Student: What is the target, and where does the nanobody sit?

Tutor: It is an Impact N-terminal domain-containing protein from Bacillota, possibly just one domain of it. The site is mostly strands, with neighboring loops and helices. All structures and binding effects here come from computation, not laboratory measurement.

Student: Here is the target: MNYKTIKNDGIFEEEIKKSRFICQLKRVDTEEEGRQFIAQIKKEHYKATHSCSAMIIGEHAEIKRSSDDGEPSGTAGVPMLTVLEKQGLTNVVAVVTRYFGGIKLGAGGLIRAYSGSVANALKENWSS

And the starting nanobody, numbered sequentially rather than by an antibody scheme: QVQLVESGGGLVQAGGSLRLSCAASGFIIENHFMRWYRQAPGKEREWVAAILSSGGSTYYADSVKGRFTISRDNAKNTVYLQMNSLKPEDTAVYYCNVREILDYSPSKSYWGQGTQVTVSA

In silico complex, binder last:
Amino acid sequence: MNYKTIKNDGIFEEEIKKSRFICQLKRVDTEEEGRQFIAQIKKEHYKATHSCSAMIIGEHAEIKRSSDDGEPSGTAGVPMLTVLEKQGLTNVVAVVTRYFGGIKLGAGGLIRAYSGSVANALKENWSS
Amino acid sequence: QVQLVESGGGLVQAGGSLRLSCAASGFIIENHFMRWYRQAPGKEREWVAAILSSGGSTYYADSVKGRFTISRDNAKNTVYLQMNSLKPEDTAVYYCNVREILDYSPSKSYWGQGTQVTVSA
Repeated sequence: MNYKTIKNDGIFEEEIKKSRFICQLKRVDTEEEGRQFIAQIKKEHYKATHSCSAMIIGEHAEIKRSSDDGEPSGTAGVPMLTVLEKQGLTNVVAVVTRYFGGIKLGAGGLIRAYSGSVANALKENWSS
Repeated sequence: QVQLVESGGGLVQAGGSLRLSCAASGFIIENHFMRWYRQAPGKEREWVAAILSSGGSTYYADSVKGRFTISRDNAKNTVYLQMNSLKPEDTAVYYCNVREILDYSPSKSYWGQGTQVTVSA
């Protein structure tokens, strides 16, 4: 195996200013598997305000995708992707679902919430 | 003074069932995201199941999906893991986890002492 990926799938939840952020990590081998996972989560959480995503696929990380899913541009998907990239990961998809709690976080707050959710999910997904 | 105490582990033959309990004190489980993890000898700890802080939605690792069920009893302040159709690969120490959800400080994870589950062929 000539690449780094997550050891196991995982899930992490936190509340920030009354919004719930639920990060789900899945080990995937293809972009289609990643897209299927994202679609499954959007269907399951159809009442959620946003289900933002990032994935990196390929032995050489040749496929990188992200989505803000209705959050302001650049505030969710790219921060999430950046966390995956900085960890040197590939063959992984992260989806962060937000249930809006009525309090706006601002662009900086959103960037920290989405990147933090992925970082914390990675950190707690295996031994602590 | 959050405390989690797991119980219900033991020795069982493949195909059998066990129900693990995680009794919580120092917080009210109804409002908390709680998870089960396991660690087999020589392996890293891995996530097994989760129950969300609201709505009671549940999530499972692929290796246990359809066989394990996480639940909670708010009146007893206890989280359960019902394990059916057990396999030798399920042999591990099982840990309950809660993450403290606070708006104003870095959140902290709490772990129980663990309970041993051994599944013989």

The opening round is F33A+S53A+S54T. What do those binder residues touch?

Tutor: Phe33 lies against target Ile11, Phe12 and Glu13; Ser53 hydrogen-bonds to target Glu13, and Ser54 to target Arg20. Predicted affinity is much lower. The variant cannot be placed reliably, so its contacts are unknown, but losing the ring may leave a hollow.

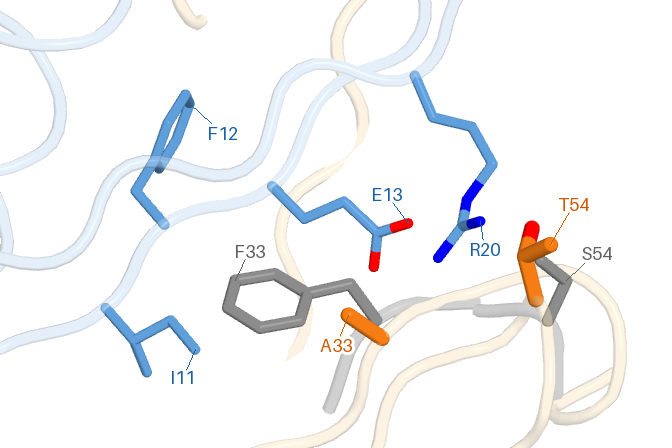
S54T and F33A on the earlier pose, with old side chains gray, new ones orange and target Ile11, Phe12, Glu13 and Arg20 blue. Dashes in these pictures mark polar contacts in a single prediction; the text counts only contacts that most of the models share.

Student: What about R35N+L52K+S54D?

Tutor: In CDR1, Arg35 bonds to the target's Ile11 backbone and forms a salt bridge with its Glu124. In CDR2, Leu52 contacts target Glu13 and Ile22, and Ser54 target Arg20. Predicted affinity falls sharply, with no dependable pose. Asparagine cannot preserve that salt bridge, which may contribute.

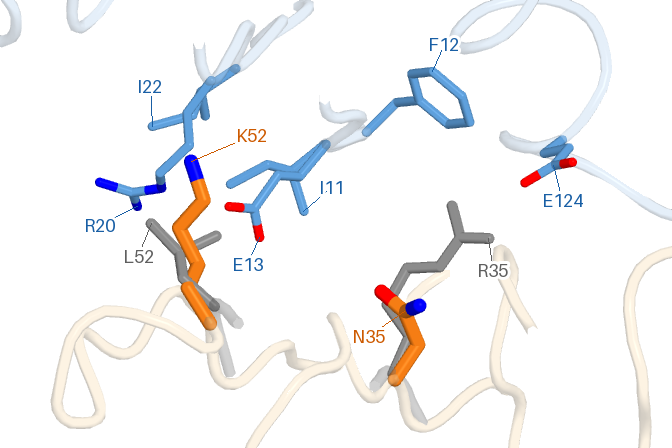
L52K and R35N on the earlier pose, near target Ile11, Ile22 and Glu124.

Student: And F33G+S53A+R99Q?

Tutor: Phe33 and Ser53 meet target Glu13, while CDR3's Arg99 rests on target Phe12 and pairs with target Glu124. Predicted affinity is far lower and placement uncertain. Removing both a ring and a charge probably costs too much.

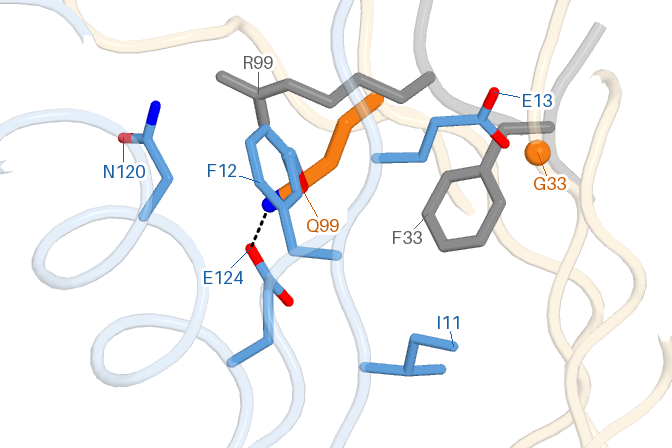
R99Q and F33G near target Phe12, Glu13 and Glu124.

Student: How does L52F+I101Y fare?

Tutor: Leu52 touches target Ile22, and CDR3's Ile101 target Glu15. The pair gives lower predicted affinity. The rings may crowd the interface, though no reliable structure shows it.

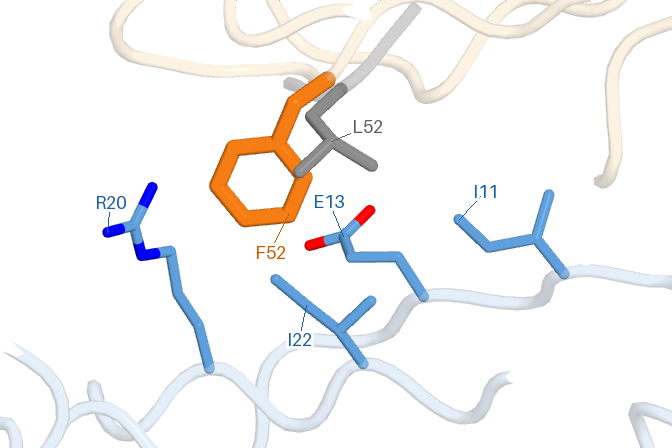
L52F near target Glu13 and Ile22.

Student: Next is S53R+Y59L+D103P.

Tutor: Ser53 bonds to target Glu13. Tyr59, in CDR2, covers target Ile11 and Gln24 and hydrogen-bonds to target Glu44 and His45. Asp103 sits near the like-charged target Glu15. Predicted affinity is lower, the pose unresolved. Any charge relief may be outweighed by losing the ring.

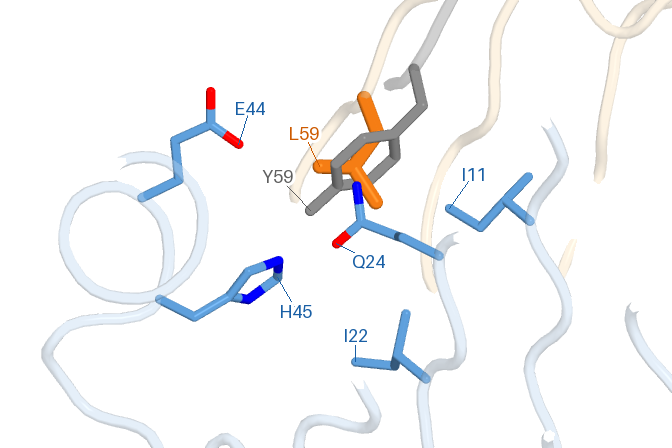
Y59L near target Ile11, Gln24, Glu44 and His45.

Student: What happens with F33L+A50V+Y59N?

Tutor: Phe33 and Tyr59 both lean on target Ile11, which CDR2's Ala50 just grazes. Predicted affinity drops steeply. Placement is doubtful, but two aromatic surfaces disappear together, a plausible cause.

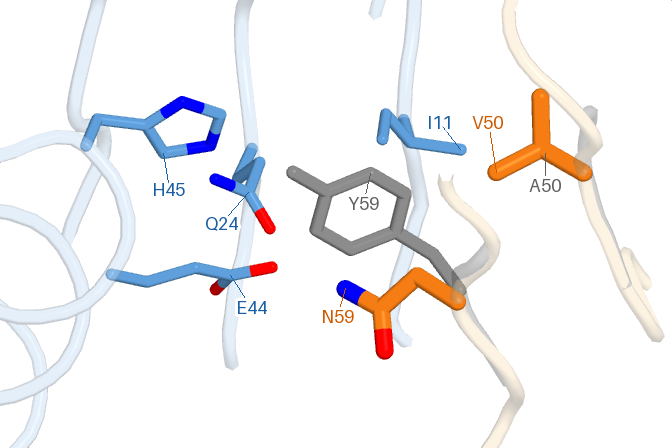
Y59N and A50V on the earlier pose, near target Ile11 and Gln24.

Student: And A50W+R99F?

Tutor: Ala50 skims target Ile11; Arg99 pairs with target Glu124. This gives much lower predicted affinity and no trustworthy pose. Tryptophan may not fit, and phenylalanine cannot form a salt bridge.

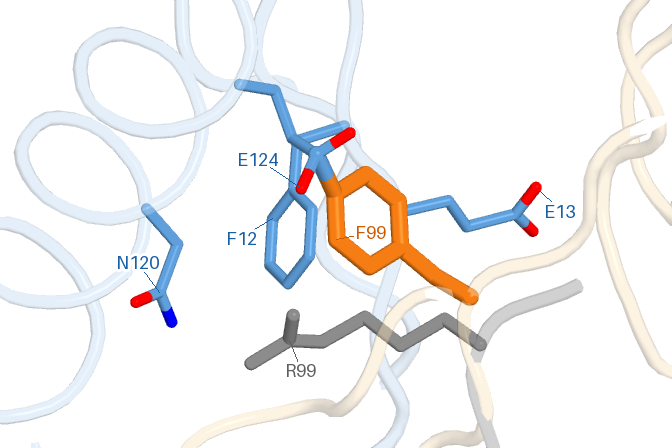
R99F near target Phe12 and Glu124.

Student: Then L52R+S53K+I101K?

Tutor: Leu52 and Ser53 contact target Glu13, and Ile101 target Glu15. Predicted affinity is far lower, with contacts undetermined. Positive charges facing glutamates apparently are not enough, perhaps because long side chains fit poorly.

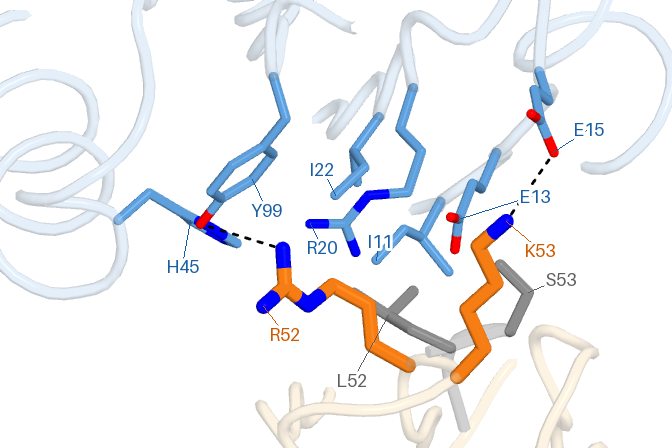
L52R and S53K near target Glu13, Glu15 and Ile22.

Student: What of F33R+L52H+S53N?

Tutor: All three residues meet target Glu13, with Phe33 also reaching target Phe12. Predicted affinity is lower and the arrangement unclear. Polar replacements may weaken the nonpolar packing.

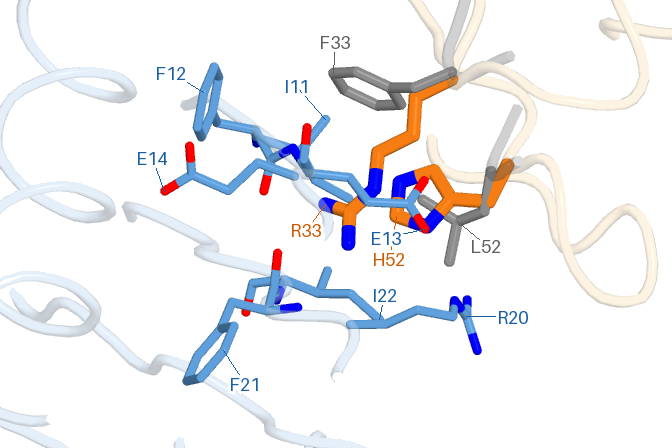
F33R and L52H on the earlier pose, near target Phe12, Glu13 and Ile22.

Student: How about A50M+L52V+S53Y?

Tutor: These CDR2 residues adjoin target Ile11, Ile22 and Glu13, respectively. Predicted affinity ends up much lower, without a settled pose. Enlarging two small residues while shortening leucine could spoil the fit.

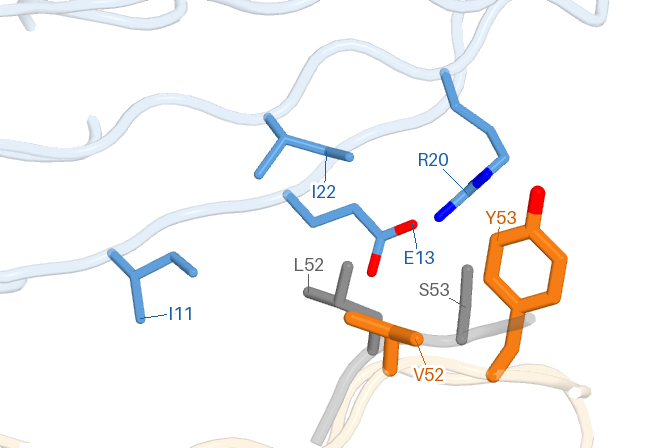
S53Y and L52V on the earlier pose, near target Glu13 and Ile22.

Student: And L52I+Y59F+R99L?

Tutor: Leu52 contacts target Ile22, Tyr59 bonds to target Glu44 and His45, and Arg99 pairs with target Glu124. Predicted affinity is lower. The pose is uncertain; losing arginine or reshaping leucine could be responsible.

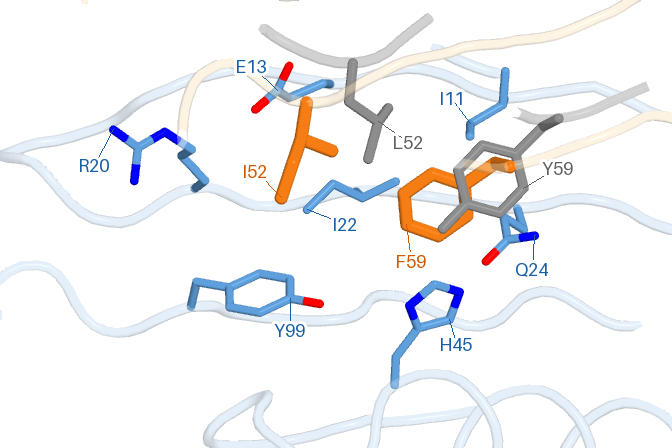
Y59F and L52I near target Ile22, Gln24 and His45.

Student: What does F33W+L52F+Y59I do?

Tutor: Phe33, Leu52 and Tyr59 together cover target Ile11, Glu13 and Ile22. Predicted affinity is far lower and placement unreliable. All the replacements are hydrophobic, so shape likely matters too.

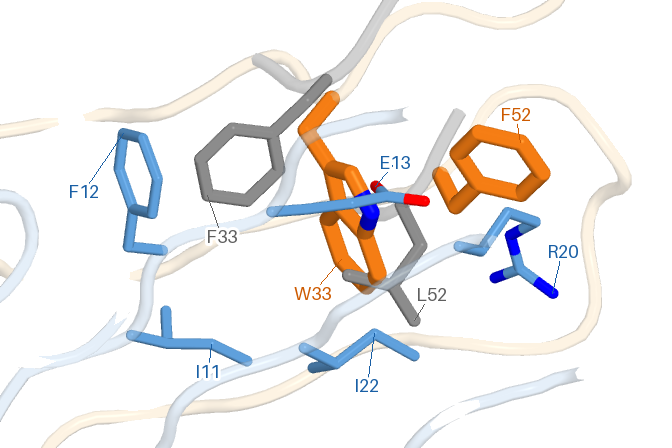
F33W and L52F on the earlier pose, near target Ile11, Phe12 and Ile22.

Student: Next, L52W+R99H+D103N?

Tutor: Leu52 touches target Ile22, Arg99 target Phe12 and Glu124, and Asp103 lies near target Glu15. Predicted affinity is much lower, with no clear pose. Tryptophan may crowd the site, and histidine is a short, mostly uncharged substitute for arginine. The starting design remains the current lead.

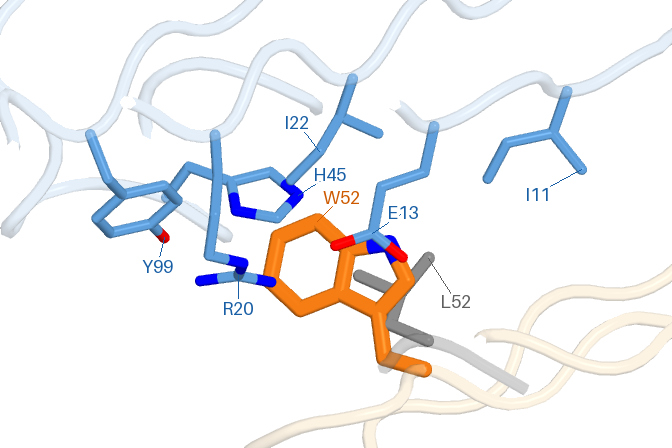
L52W near target Glu13, Arg20 and Ile22.

Student: What about I101N+S105D?

Tutor: In CDR3, Ile101 touches target Glu15, while Ser105 has no lasting contact. Predicted affinity is higher, making this the current lead. Neither new residue steadily touches the target, but binder Leu102 now meets target Glu15, and binder Tyr59 loses its bond to target Glu44. The loop may settle differently; the contacts do not fully explain the gain.

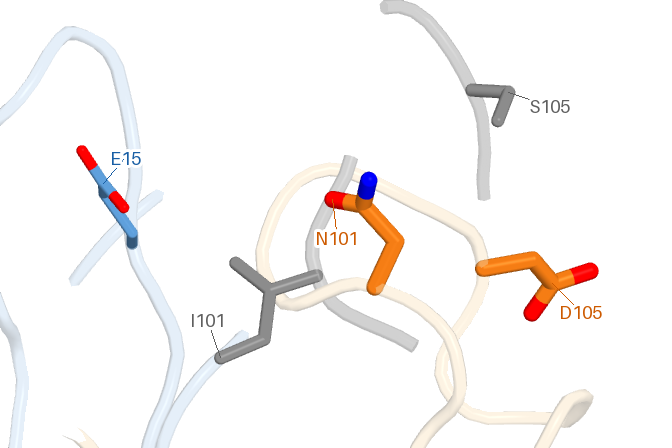
I101N and S105D with target Glu15.

Student: On that background, S54V+S57L+N101S?

Tutor: Ser54 bonds to target Arg20; Ser57 and Asn101 make no persistent contact. Predicted affinity is higher than the current lead's, so these mutations carry forward. Val54 rests against target Arg20, Leu57 brushes target His45, and Ser101 stays uninvolved. Binder Leu102 also reaches target Glu13. Added packing may explain it, since arginine's stem offers nonpolar surface.

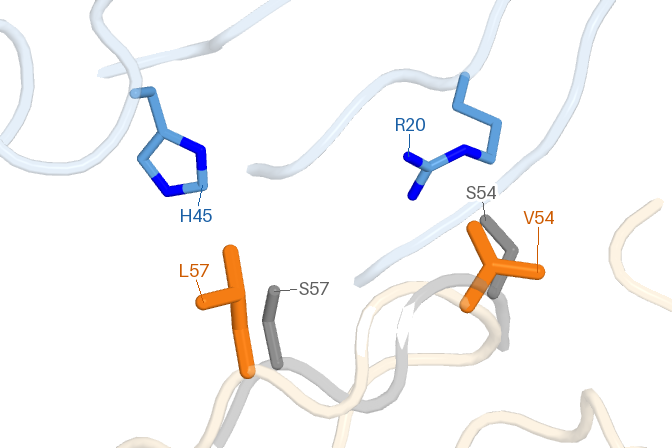
S54V and S57L near target Arg20 and His45.

Student: And S53A+V54L+Y59K?

Tutor: Ser53 bonds to target Glu13, Val54 contacts target Arg20, and Tyr59 covers target Ile11, Gln24 and His45. Predicted affinity is far lower, so the current lead stays. The pose is doubtful, but flexible, charged lysine seems a poor substitute for a ring.

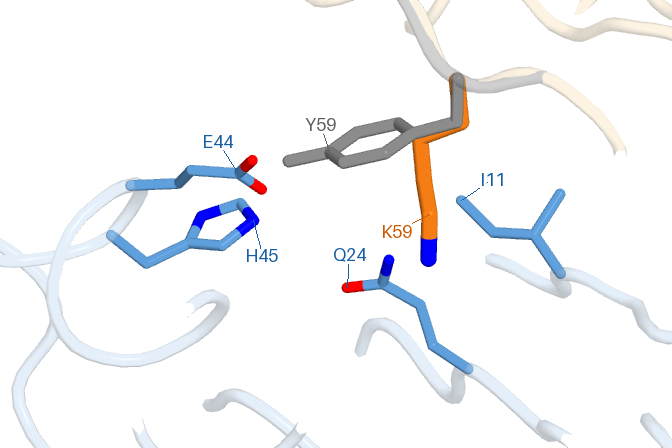
Y59K on the earlier pose, near target Ile11, Gln24 and His45.

Student: How does L52Q+S53R+D103L compare?

Tutor: Leu52 now contacts target Ile11, Glu13 and Ile22, Ser53 bonds to target Glu13, and Asp103 grazes target Glu15. Predicted affinity falls far below the current lead's, with placement unresolved. Polar glutamine may suit the two isoleucines poorly.

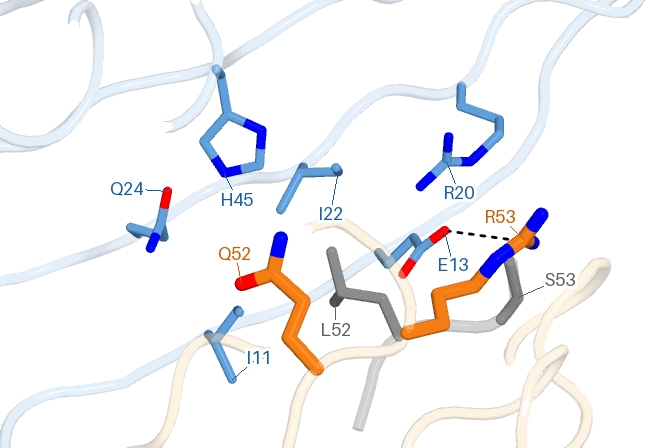
L52Q and S53R near target Ile11, Glu13 and Ile22.

Student: What about S53A+V54T+Y59F?

Tutor: Ser53 holds target Glu13 through backbone and side chain, Val54 touches target Arg20, and Tyr59 hydrogen-bonds to target His45. Predicted affinity is much higher, and this becomes the current lead. Ala53 keeps the backbone bond. Thr54 bonds to target Glu13 and Arg20 and nestles against target Arg20 and Tyr99. Phe59 contacts target Ile11, Gln24, Glu44 and His45, while binder Phe33 leaves target Ile11. Threonine probably combines valine's packing with serine's hydrogen bonding, though no mutation is isolated. All three replacements also appeared in losing variants, so accompanying changes matter.

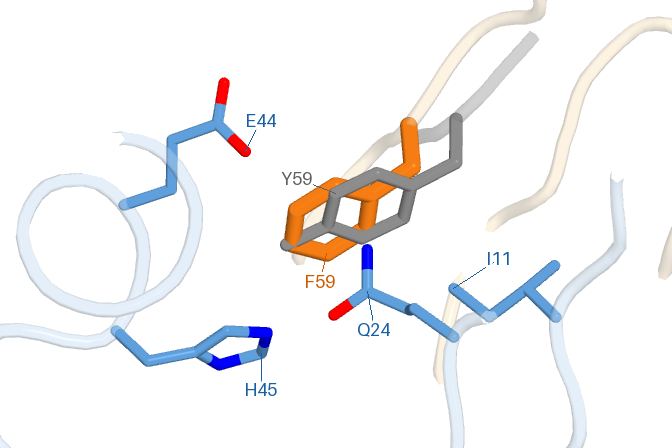
Y59F near target Ile11, Gln24, Glu44 and His45.

Student: Which design is best overall?

Tutor: That one, S53A+S54T+S57L+Y59F+I101S+S105D relative to the start, with much higher predicted affinity and a confidently modelled interface: QVQLVESGGGLVQAGGSLRLSCAASGFIIENHFMRWYRQAPGKEREWVAAILATGGLTFYADSVKGRFTISRDNAKNTVYLQMNSLKPEDTAVYYCNVRESLDYDPSKSYWGQGTQVTVSA

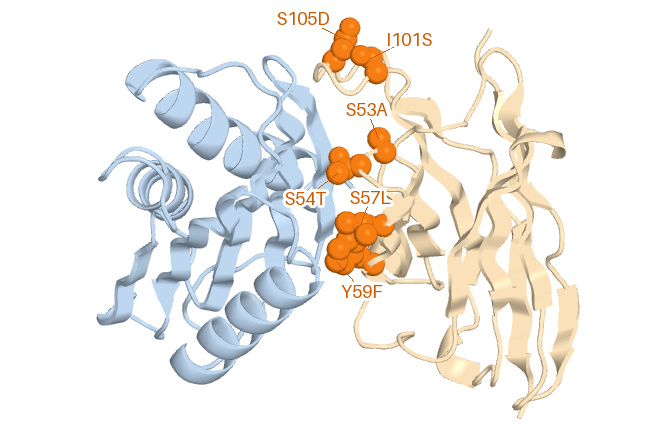
The final complex, target pale blue and binder pale orange, with side chains that differ from the start as orange spheres.

Student: So what does this target want from a binder?

Tutor: The predictions favor covering the target strand from Ile11 to Glu15 with close packing and backbone hydrogen bonds. On the binder, that means Phe33 over target Phe12, Leu52 against target Ile11 and Ile22, and an aromatic ring at 59. Arg35 pairs with target Glu124, while Arg99 rests on target Phe12 and bonds to the backbone of target Glu13.

They also favor small residues at binder positions 50 and 53, threonine at 54 between target Glu13 and Arg20, and a small polar residue at 101, with Leu102 bonding backbone to backbone with target Glu15. Binder Tyr104 adds contact with target Phe12 and Asn120. In the framework, binder Trp47 covers target Ile11, and binder Glu44 and Asp62 pair with target Lys7 and Lys26.

They disfavor replacing binder Phe33, Arg35, Leu52 or Arg99, enlarging 50 or 53, and removing the ring at 59. Those changes always came with others, so each warning is an inference.